Scientist: The target is a DUF3467 domain-containing protein from an Anaerolineae bacterium.

Target sequence: MKSTTKSRPVCSYNFKIPSDPVAIIDMVRPMIVDAGGIVTGENTNLLFSIPTVVGQFDGACKVLEPTVVNLTVTNKPEIVSCKMIQKQLTVYITEAVKMYNKQSKTSLASNGAADTDTVAEGETGDG

Starting minibinder: NIRRMLRRAFRRLMRRVAGKASRSQKRMLRRTFRKVMRLKHSASALRFQFQIGLNFLADYLGLGVDVAALLQEVEAEEEAEEEEN

Computed backbone of the complex, before any changes:
Amino acid sequence: MKSTTKSRPVCSYNFKIPSDPVAIIDMVRPMIVDAGGIVTGENTNLLFSIPTVVGQFDGACKVLEPTVVNLTVTNKPEIVSCKMIQKQLTVYITEAVKMYNKQSKTSLASNGAADTDTVAEGETGDG
Amino acid sequence: NIRRMLRRAFRRLMRRVAGKASRSQKRMLRRTFRKVMRLKHSASALRFQFQIGLNFLADYLGLGVDVAALLQEVEAEEEAEEEEN
Repeated sequence: MKSTTKSRPVCSYNFKIPSDPVAIIDMVRPMIVDAGGIVTGENTNLLFSIPTVVGQFDGACKVLEPTVVNLTVTNKPEIVSCKMIQKQLTVYITEAVKMYNKQSKTSLASNGAADTDTVAEGETGDG
Repeated sequence: NIRRMLRRAFRRLMRRVAGKASRSQKRMLRRTFRKVMRLKHSASALRFQFQIGLNFLADYLGLGVDVAALLQEVEAEEEAEEEEN
């Protein structure tokens, strides 16, 4: 076992994104690159590496079903726990869904029930 | 525009933690904020770095503040100010 600290799965999550997880991921790719990150692979099975001011996040994102996304973290900053990551992922997925729905004018009748952010997690952390 | 909003959000954050955070914890928050503001990124990327960096740090320090909610508050206030005109 080496101290190279890469390719170790430390966190895993499943998220329900009923609208279109492939489209959401496609929209997020350039945001990751703009932030100085690296994204490789397909929208259904991609790898990411995101530098942040608190450290590096590395992981993988897989679309398991039309509405379910598995996200695995293989590297994270020491000060960041898996619970903290889950909380932030919820926020960012919700925001990404909102942005996607804004770009898609064909979804203008679909958001009577509080946007897609409640759908992205089912609940916003009350549970 | 984005930088003014982030400075406003950071001042609010510091005010909310003023009674909870030690001197060294405040220094860590300010250092992280400066790292965000030195980045040469788009508005959305800067917002991302602010939220992720300061939210994670505040949570790690146990300060009980929700930086995502703070950003939303400031964003709503700036929207209201724009509509006022």

All structures and binding effects here are computer predictions, not measurements.

The first mutant combines F48L and Q51F in the binder's third helix. F48 lies against the target's A35, I50 and Y92, and Q51 also rests on Y92. Is that a gain, a loss or neutral for binding?

Colleague: A predicted loss, so the starting design remains the parent. L48 only grazes A35 and Y92 and no longer reaches I50, while F51 settles on the target's Q88. Leucine may be too small to fill the ring's place, though either replacement could be responsible.

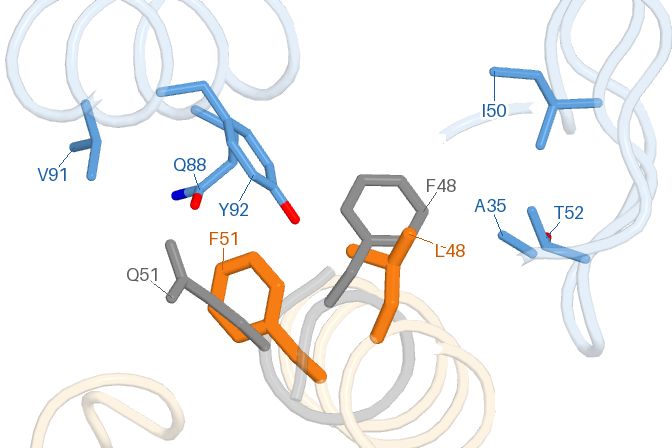
F48L and Q51F near target A35, I50, Q88 and Y92, with old side chains gray, new ones orange and target residues blue. Dashes in these pictures mark polar contacts in a single prediction; a bond that most other predictions lack is treated as absent in the text.

Scientist: K35, in the binder's second helix, leans on the target's V53. Does K35R help, hurt or make no difference?

Colleague: It makes about no predicted difference, and lysine stays. Arginine rests on the same valine, probably because both side chains have a nonpolar stalk to lay against it.

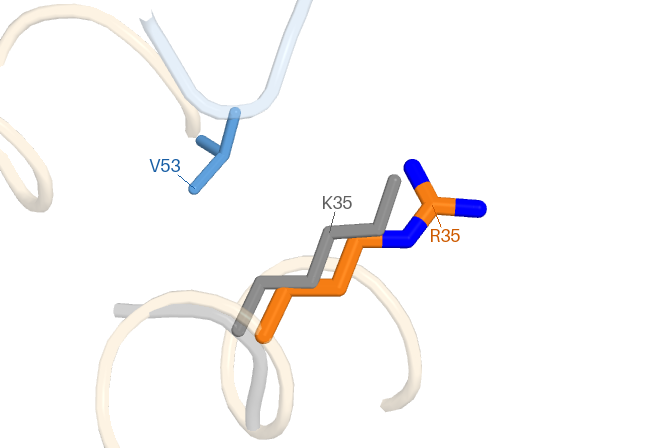
K35R beside target V53.

Scientist: The binder's I52, in helix 3, sits against the target's T52 and Y92. Would I regret ordering I52T?

Colleague: No, predicted binding improves, and this mutant becomes the parent. The new threonine hydrogen-bonds to Y92 in place of the old packing. It is branched like isoleucine but carries a hydroxyl, which seems to suit the tyrosine's polar tip.

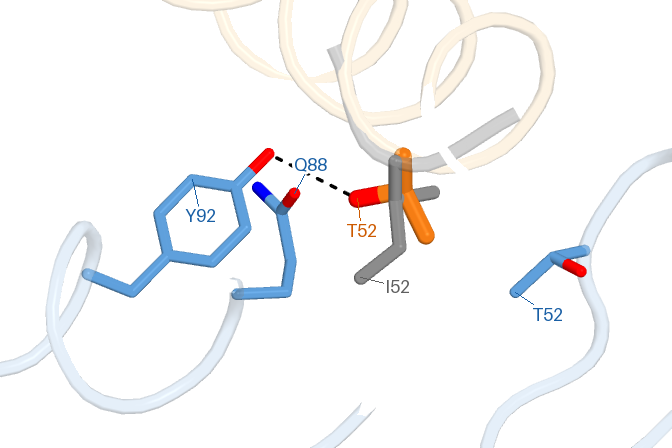
I52T with target T52, Q88 and Y92.

Scientist: Next door, the binder's G53 just brushes the target's V53 and V54. Does G53Q disrupt the association?

Colleague: Yes, severely in the prediction, so glycine stays. The mutant has no reliable bound arrangement from which to read contacts. My inference is that the helix passes too close to those valines to leave room for a long side chain.

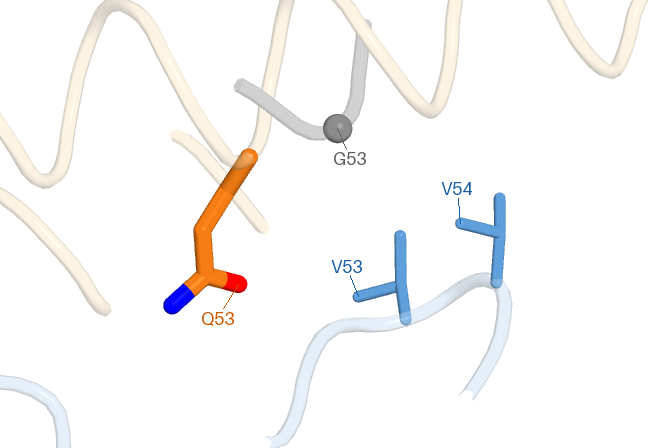
G53Q near target V53 and V54.

Scientist: Back to the binder's K35, on the target's V53. How would K35M change engagement?

Colleague: Predicted engagement is essentially unchanged, and the parent stands. Methionine touches V53 just as lysine and arginine do, which suggests that the positive charge matters little here.

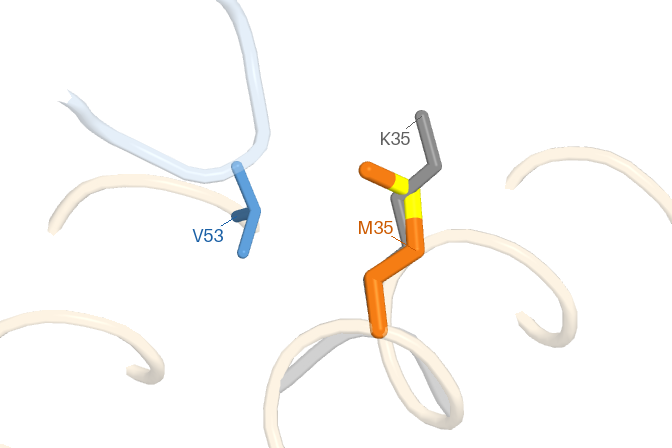
K35M beside target V53.

Scientist: The binder's H41, in the loop before helix 3, now only skims the target's D34, A35 and G36. A45, on that helix, sits against D34 and A35. Should I prioritize H41N with A45E?

Colleague: No, predicted binding falls, so neither is kept. N41 has only a faint contact with D34, and E45 still lies against D34 and A35. Putting a larger, negatively charged side chain beside an aspartate is a plausible cost, but I can't separate it from losing the histidine.

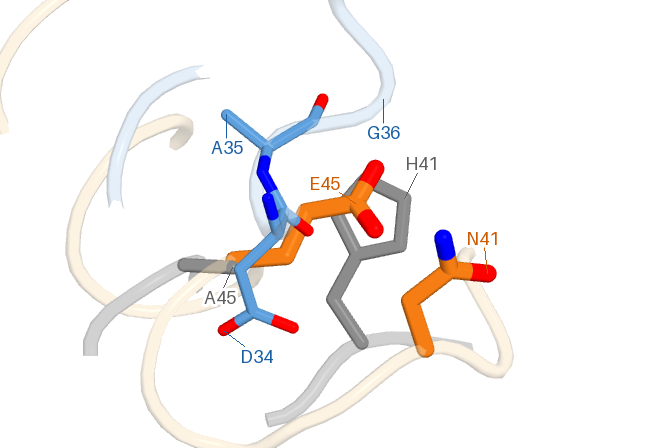
H41N and A45E near target D34, A35 and G36.

Scientist: Now S44R with A45G. The binder's S44 hydrogen-bonds to the target's D34, and A45 contacts D34 and A35. How would you label that pair: gain, loss or neutral?

Colleague: A predicted gain, and both go into the parent. R44 forms a salt bridge with D34 and lies along the target's M31, while G45 hardly touches the surface. The binder's H41 now rests on A35 and hydrogen-bonds to its backbone, though S42 gives up its bond to D34. Arginine offers both a complementary charge and a stalk for the methionine, and glycine may let the helix sit closer. Either or both could explain the gain.

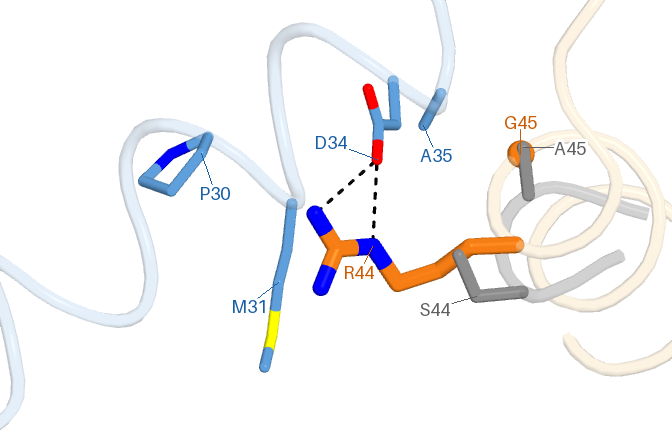
S44R and A45G with target P30, M31, D34 and A35.

Scientist: A18, in the binder's first helix, has no consistent contact with the target. Would you rate A18S helpful, harmful or neutral?

Colleague: Neutral in the prediction, and alanine stays. Serine makes no lasting contact either, so this small change probably lies too far from the interface to matter.

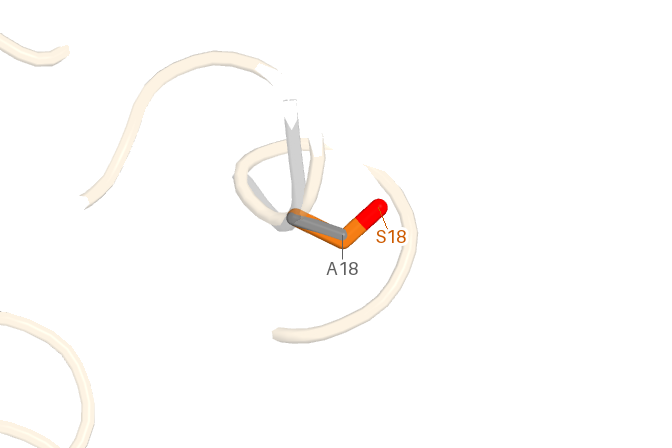
A18S, with no target residue close enough to be drawn.

Scientist: In the parent's third helix, Q51 rests on and hydrogen-bonds to the target's Y92, and N55 does the same with Q88. Is Q51V with N55Y an order I'd regret?

Colleague: Probably; predicted binding gets much worse, and the parent is retained. V51 scarcely reaches Q88 and Y92. Y55 lies against the target's M84 and Q88, but the hydrogen bonds from both positions are gone. Extra nonpolar contact seems a poor trade for those amides, although the blame can't be divided.

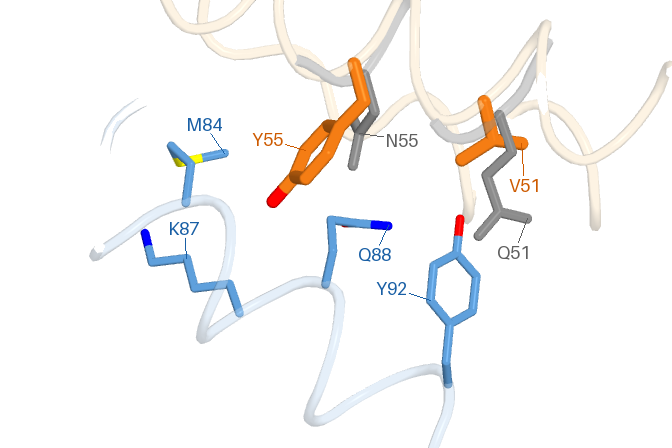
Q51V and N55Y with target M84, K87, Q88 and Y92.

Scientist: The binder's loop residue S42 is only lightly in touch with the target's D34. Its F56 nestles among the target's V54, F57, V80, M84, I85 and Q88. Would S42K with F56Y disrupt the association?

Colleague: Yes, the predicted association is weaker, so both are dropped. K42 finds no stable partner, and Y56 touches the same residues as phenylalanine, so the contacts alone don't explain it. Burying a hydroxyl in a mostly hydrophobic pocket could be costly, but the lysine may also contribute.

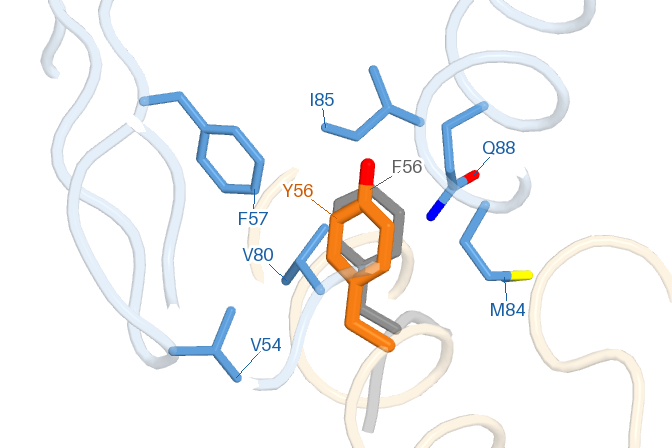
F56Y among target V54, F57, V80, M84, I85 and Q88.

Scientist: The binder's N55 touches and hydrogen-bonds to the target's Q88, while A68, in helix 4, has no regular contact in this parent. What would N55Q with A68H do to engagement?

Colleague: They are predicted to strengthen it, and this mutant is the new parent. Q55 stays against Q88 without the hydrogen bond. H68 reaches the target's V91 and E95 and hydrogen-bonds to E95. A ring that can both cover a valine and donate to a carboxylate plausibly extends the interface, though Q55 may share the credit.

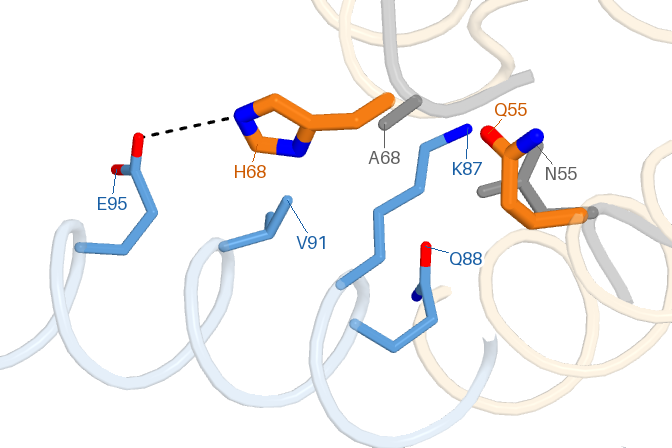
N55Q and A68H with target K87, Q88, V91 and E95.

Scientist: The binder's H41 lies on the target's A35 and bonds to its backbone, and F56 fills the pocket around the target's F57 and I85. Does H41L with F56P deserve priority?

Colleague: No, predicted binding falls steeply, and the parent stays. L41 touches A35 but has no side-chain group for the hydrogen bond. P56 retains only the target's V80 and M84. The binder also loses T32's contact with V53, its T52 bond to Y92 and D59's salt bridge with K87. Proline probably leaves the pocket underfilled and distorts helix 3, with leucine perhaps adding to the damage.

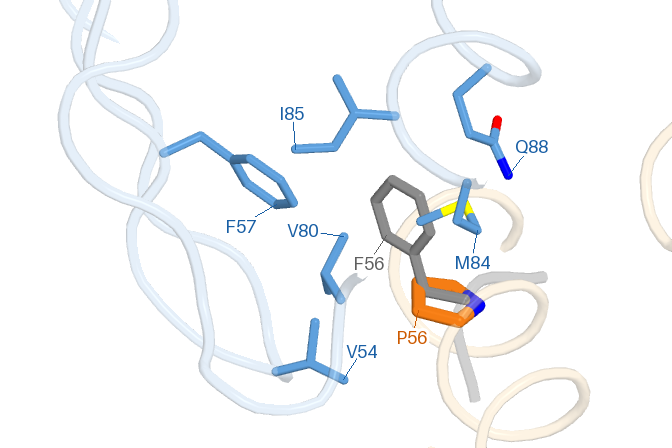
F56P among target V54, F57, V80, M84, I85 and Q88.

Scientist: Q49, in the binder's third helix, hydrogen-bonds to the target's backbone at A35, P51 and V53 and rests on the target's T52. Is Q49F a gain, a loss or neutral?

Colleague: A large predicted loss, so glutamine stays. F49 lies against the target's A35 and T52, but the backbone bonds vanish. The binder's H41 and T52 lose their hydrogen bonds too, although S42 regains one to D34. This replacement acts alone, so it is good evidence that the site wants a polar group to satisfy the exposed backbone.

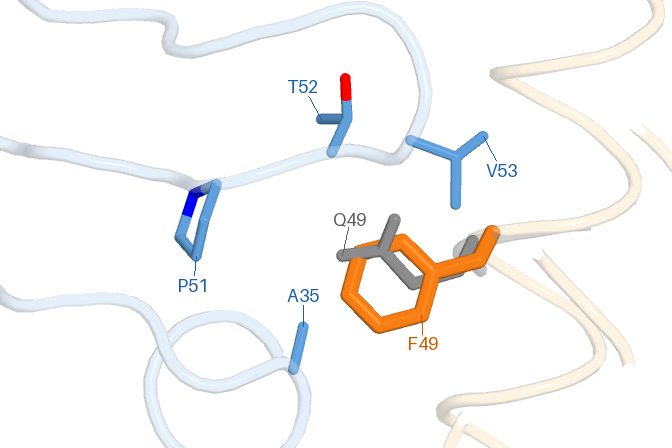
Q49F with target A35, P51, T52 and V53.

Scientist: What about Q49R with Q51L? The binder's Q49 makes those backbone bonds, and Q51 touches and bonds to the target's Y92. Helpful, harmful or neutral?

Colleague: Very harmful to predicted binding, and neither is adopted. R49 still bonds to the target's A35 and P51 but loses V53 and T52, and L51 barely meets Y92. The binder's H41 and T52 again lose their bonds, which new ones from S42 and H68 don't appear to offset. Glutamine both donates and accepts hydrogen bonds, whereas arginine's side chain only donates. That may matter, as may the amide lost at 51.

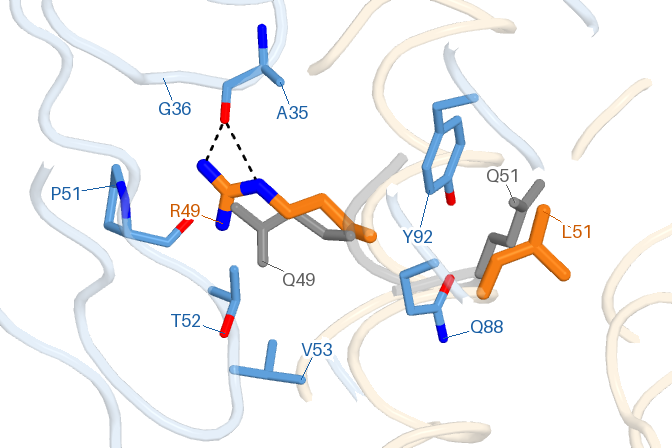
Q49R and Q51L with target A35, P51, T52, V53, Q88 and Y92.

Scientist: The binder's G45 makes only glancing contact with the target's D34 and A35. Would I be sorry to have ordered G45Y?

Colleague: Probably, since predicted binding is far worse; glycine stays. Y45 presses against A35, and the binder's H41 and Q49 both lose their bonds to that residue's backbone. The ring seems to act as a wedge, gaining a contact of its own while holding its neighbors away.

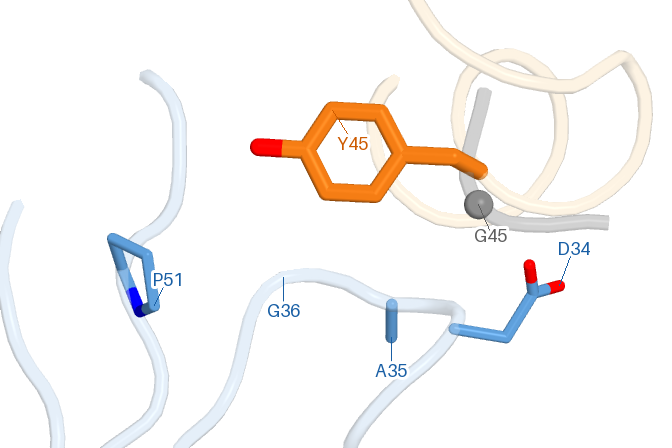
G45Y with target D34, A35, G36 and P51.

Scientist: The binder's G53 sits just off the target's V53 and V54. Further along helix 3, D59 touches the target's M84 and forms a salt bridge with K87. Does G53R with D59F disrupt the association?

Colleague: Yes, it is predicted to be badly disrupted, so the parent holds. No trustworthy bound structure emerges, which leaves the reason uncertain. Phenylalanine cannot form the salt bridge, but crowding at 53 might be enough by itself, given the result with G53Q.

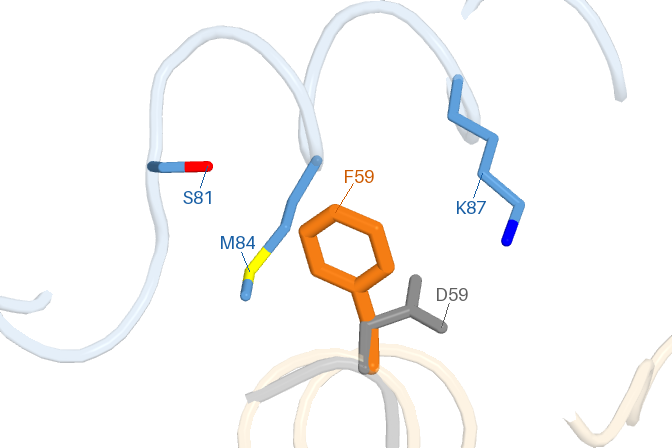
D59F, with the mutant laid onto the earlier design's pose, near target S81, M84 and K87.

Scientist: The binder's G45 skims the target's D34 and A35, and H68 lies on V91 and E95, bonding to the glutamate. How would G45A with H68V alter engagement?

Colleague: They weaken it in the prediction, and both are left out. V68 keeps V91 but loses E95. A45 sits against D34 and A35, and the bonds from the binder's H41 and Q49 to the A35 backbone disappear, as they do with tyrosine. Even a methyl group may crowd this spot, though the lost E95 bond could matter as well.

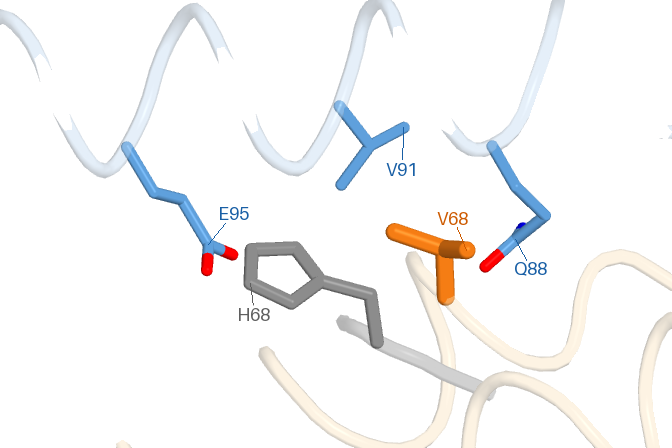
H68V with target Q88, V91 and E95.

Scientist: Which design comes out best overall?

Colleague: The current parent, carrying S44R, A45G, I52T, N55Q and A68H. It is predicted to bind far better than the starting design, and its interface is modelled with confidence.

Its sequence: NIRRMLRRAFRRLMRRVAGKASRSQKRMLRRTFRKVMRLKHSARGLRFQFQTGLQFLADYLGLGVDVHALLQEVEAEEEAEEEEN

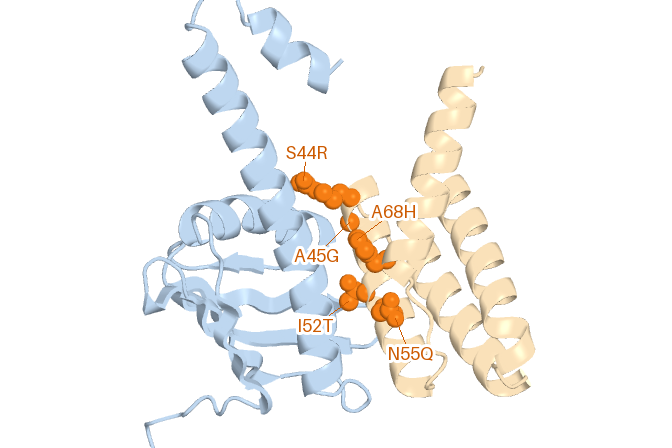
The whole final complex, with the target pale blue, the binder pale orange and side chains that differ from the start as orange spheres.

Scientist: So what does this target want from a binder?

Colleague: The predictions favor a closely fitting third helix that mixes aromatic packing with well-placed polar groups. The binder's F48 covers the target's A35, I50 and Y92, and F56 fills the hydrophobic pocket by V54, F57 and I85. Between them, position 49 wants glutamine to bond with the target's backbone, and position 52 prefers threonine to isoleucine for its bond to Y92, which Q51 also engages.

Around that core, the favored design has H41 on the target's A35 backbone, R44 paired with D34, Q55 against Q88, D59 paired with K87 and H68 bonded to E95. Support for these, and for F48, Q51 and F56, comes from paired replacements, so their individual worth is less certain. Binder position 35 accepts lysine, arginine or methionine alike.

The predictions argue against bulk at 45 and 53, where glycine is favored, against proline in the binding helix, and against trading hydrogen-bonding side chains for hydrophobic ones at 49 and, probably, 51.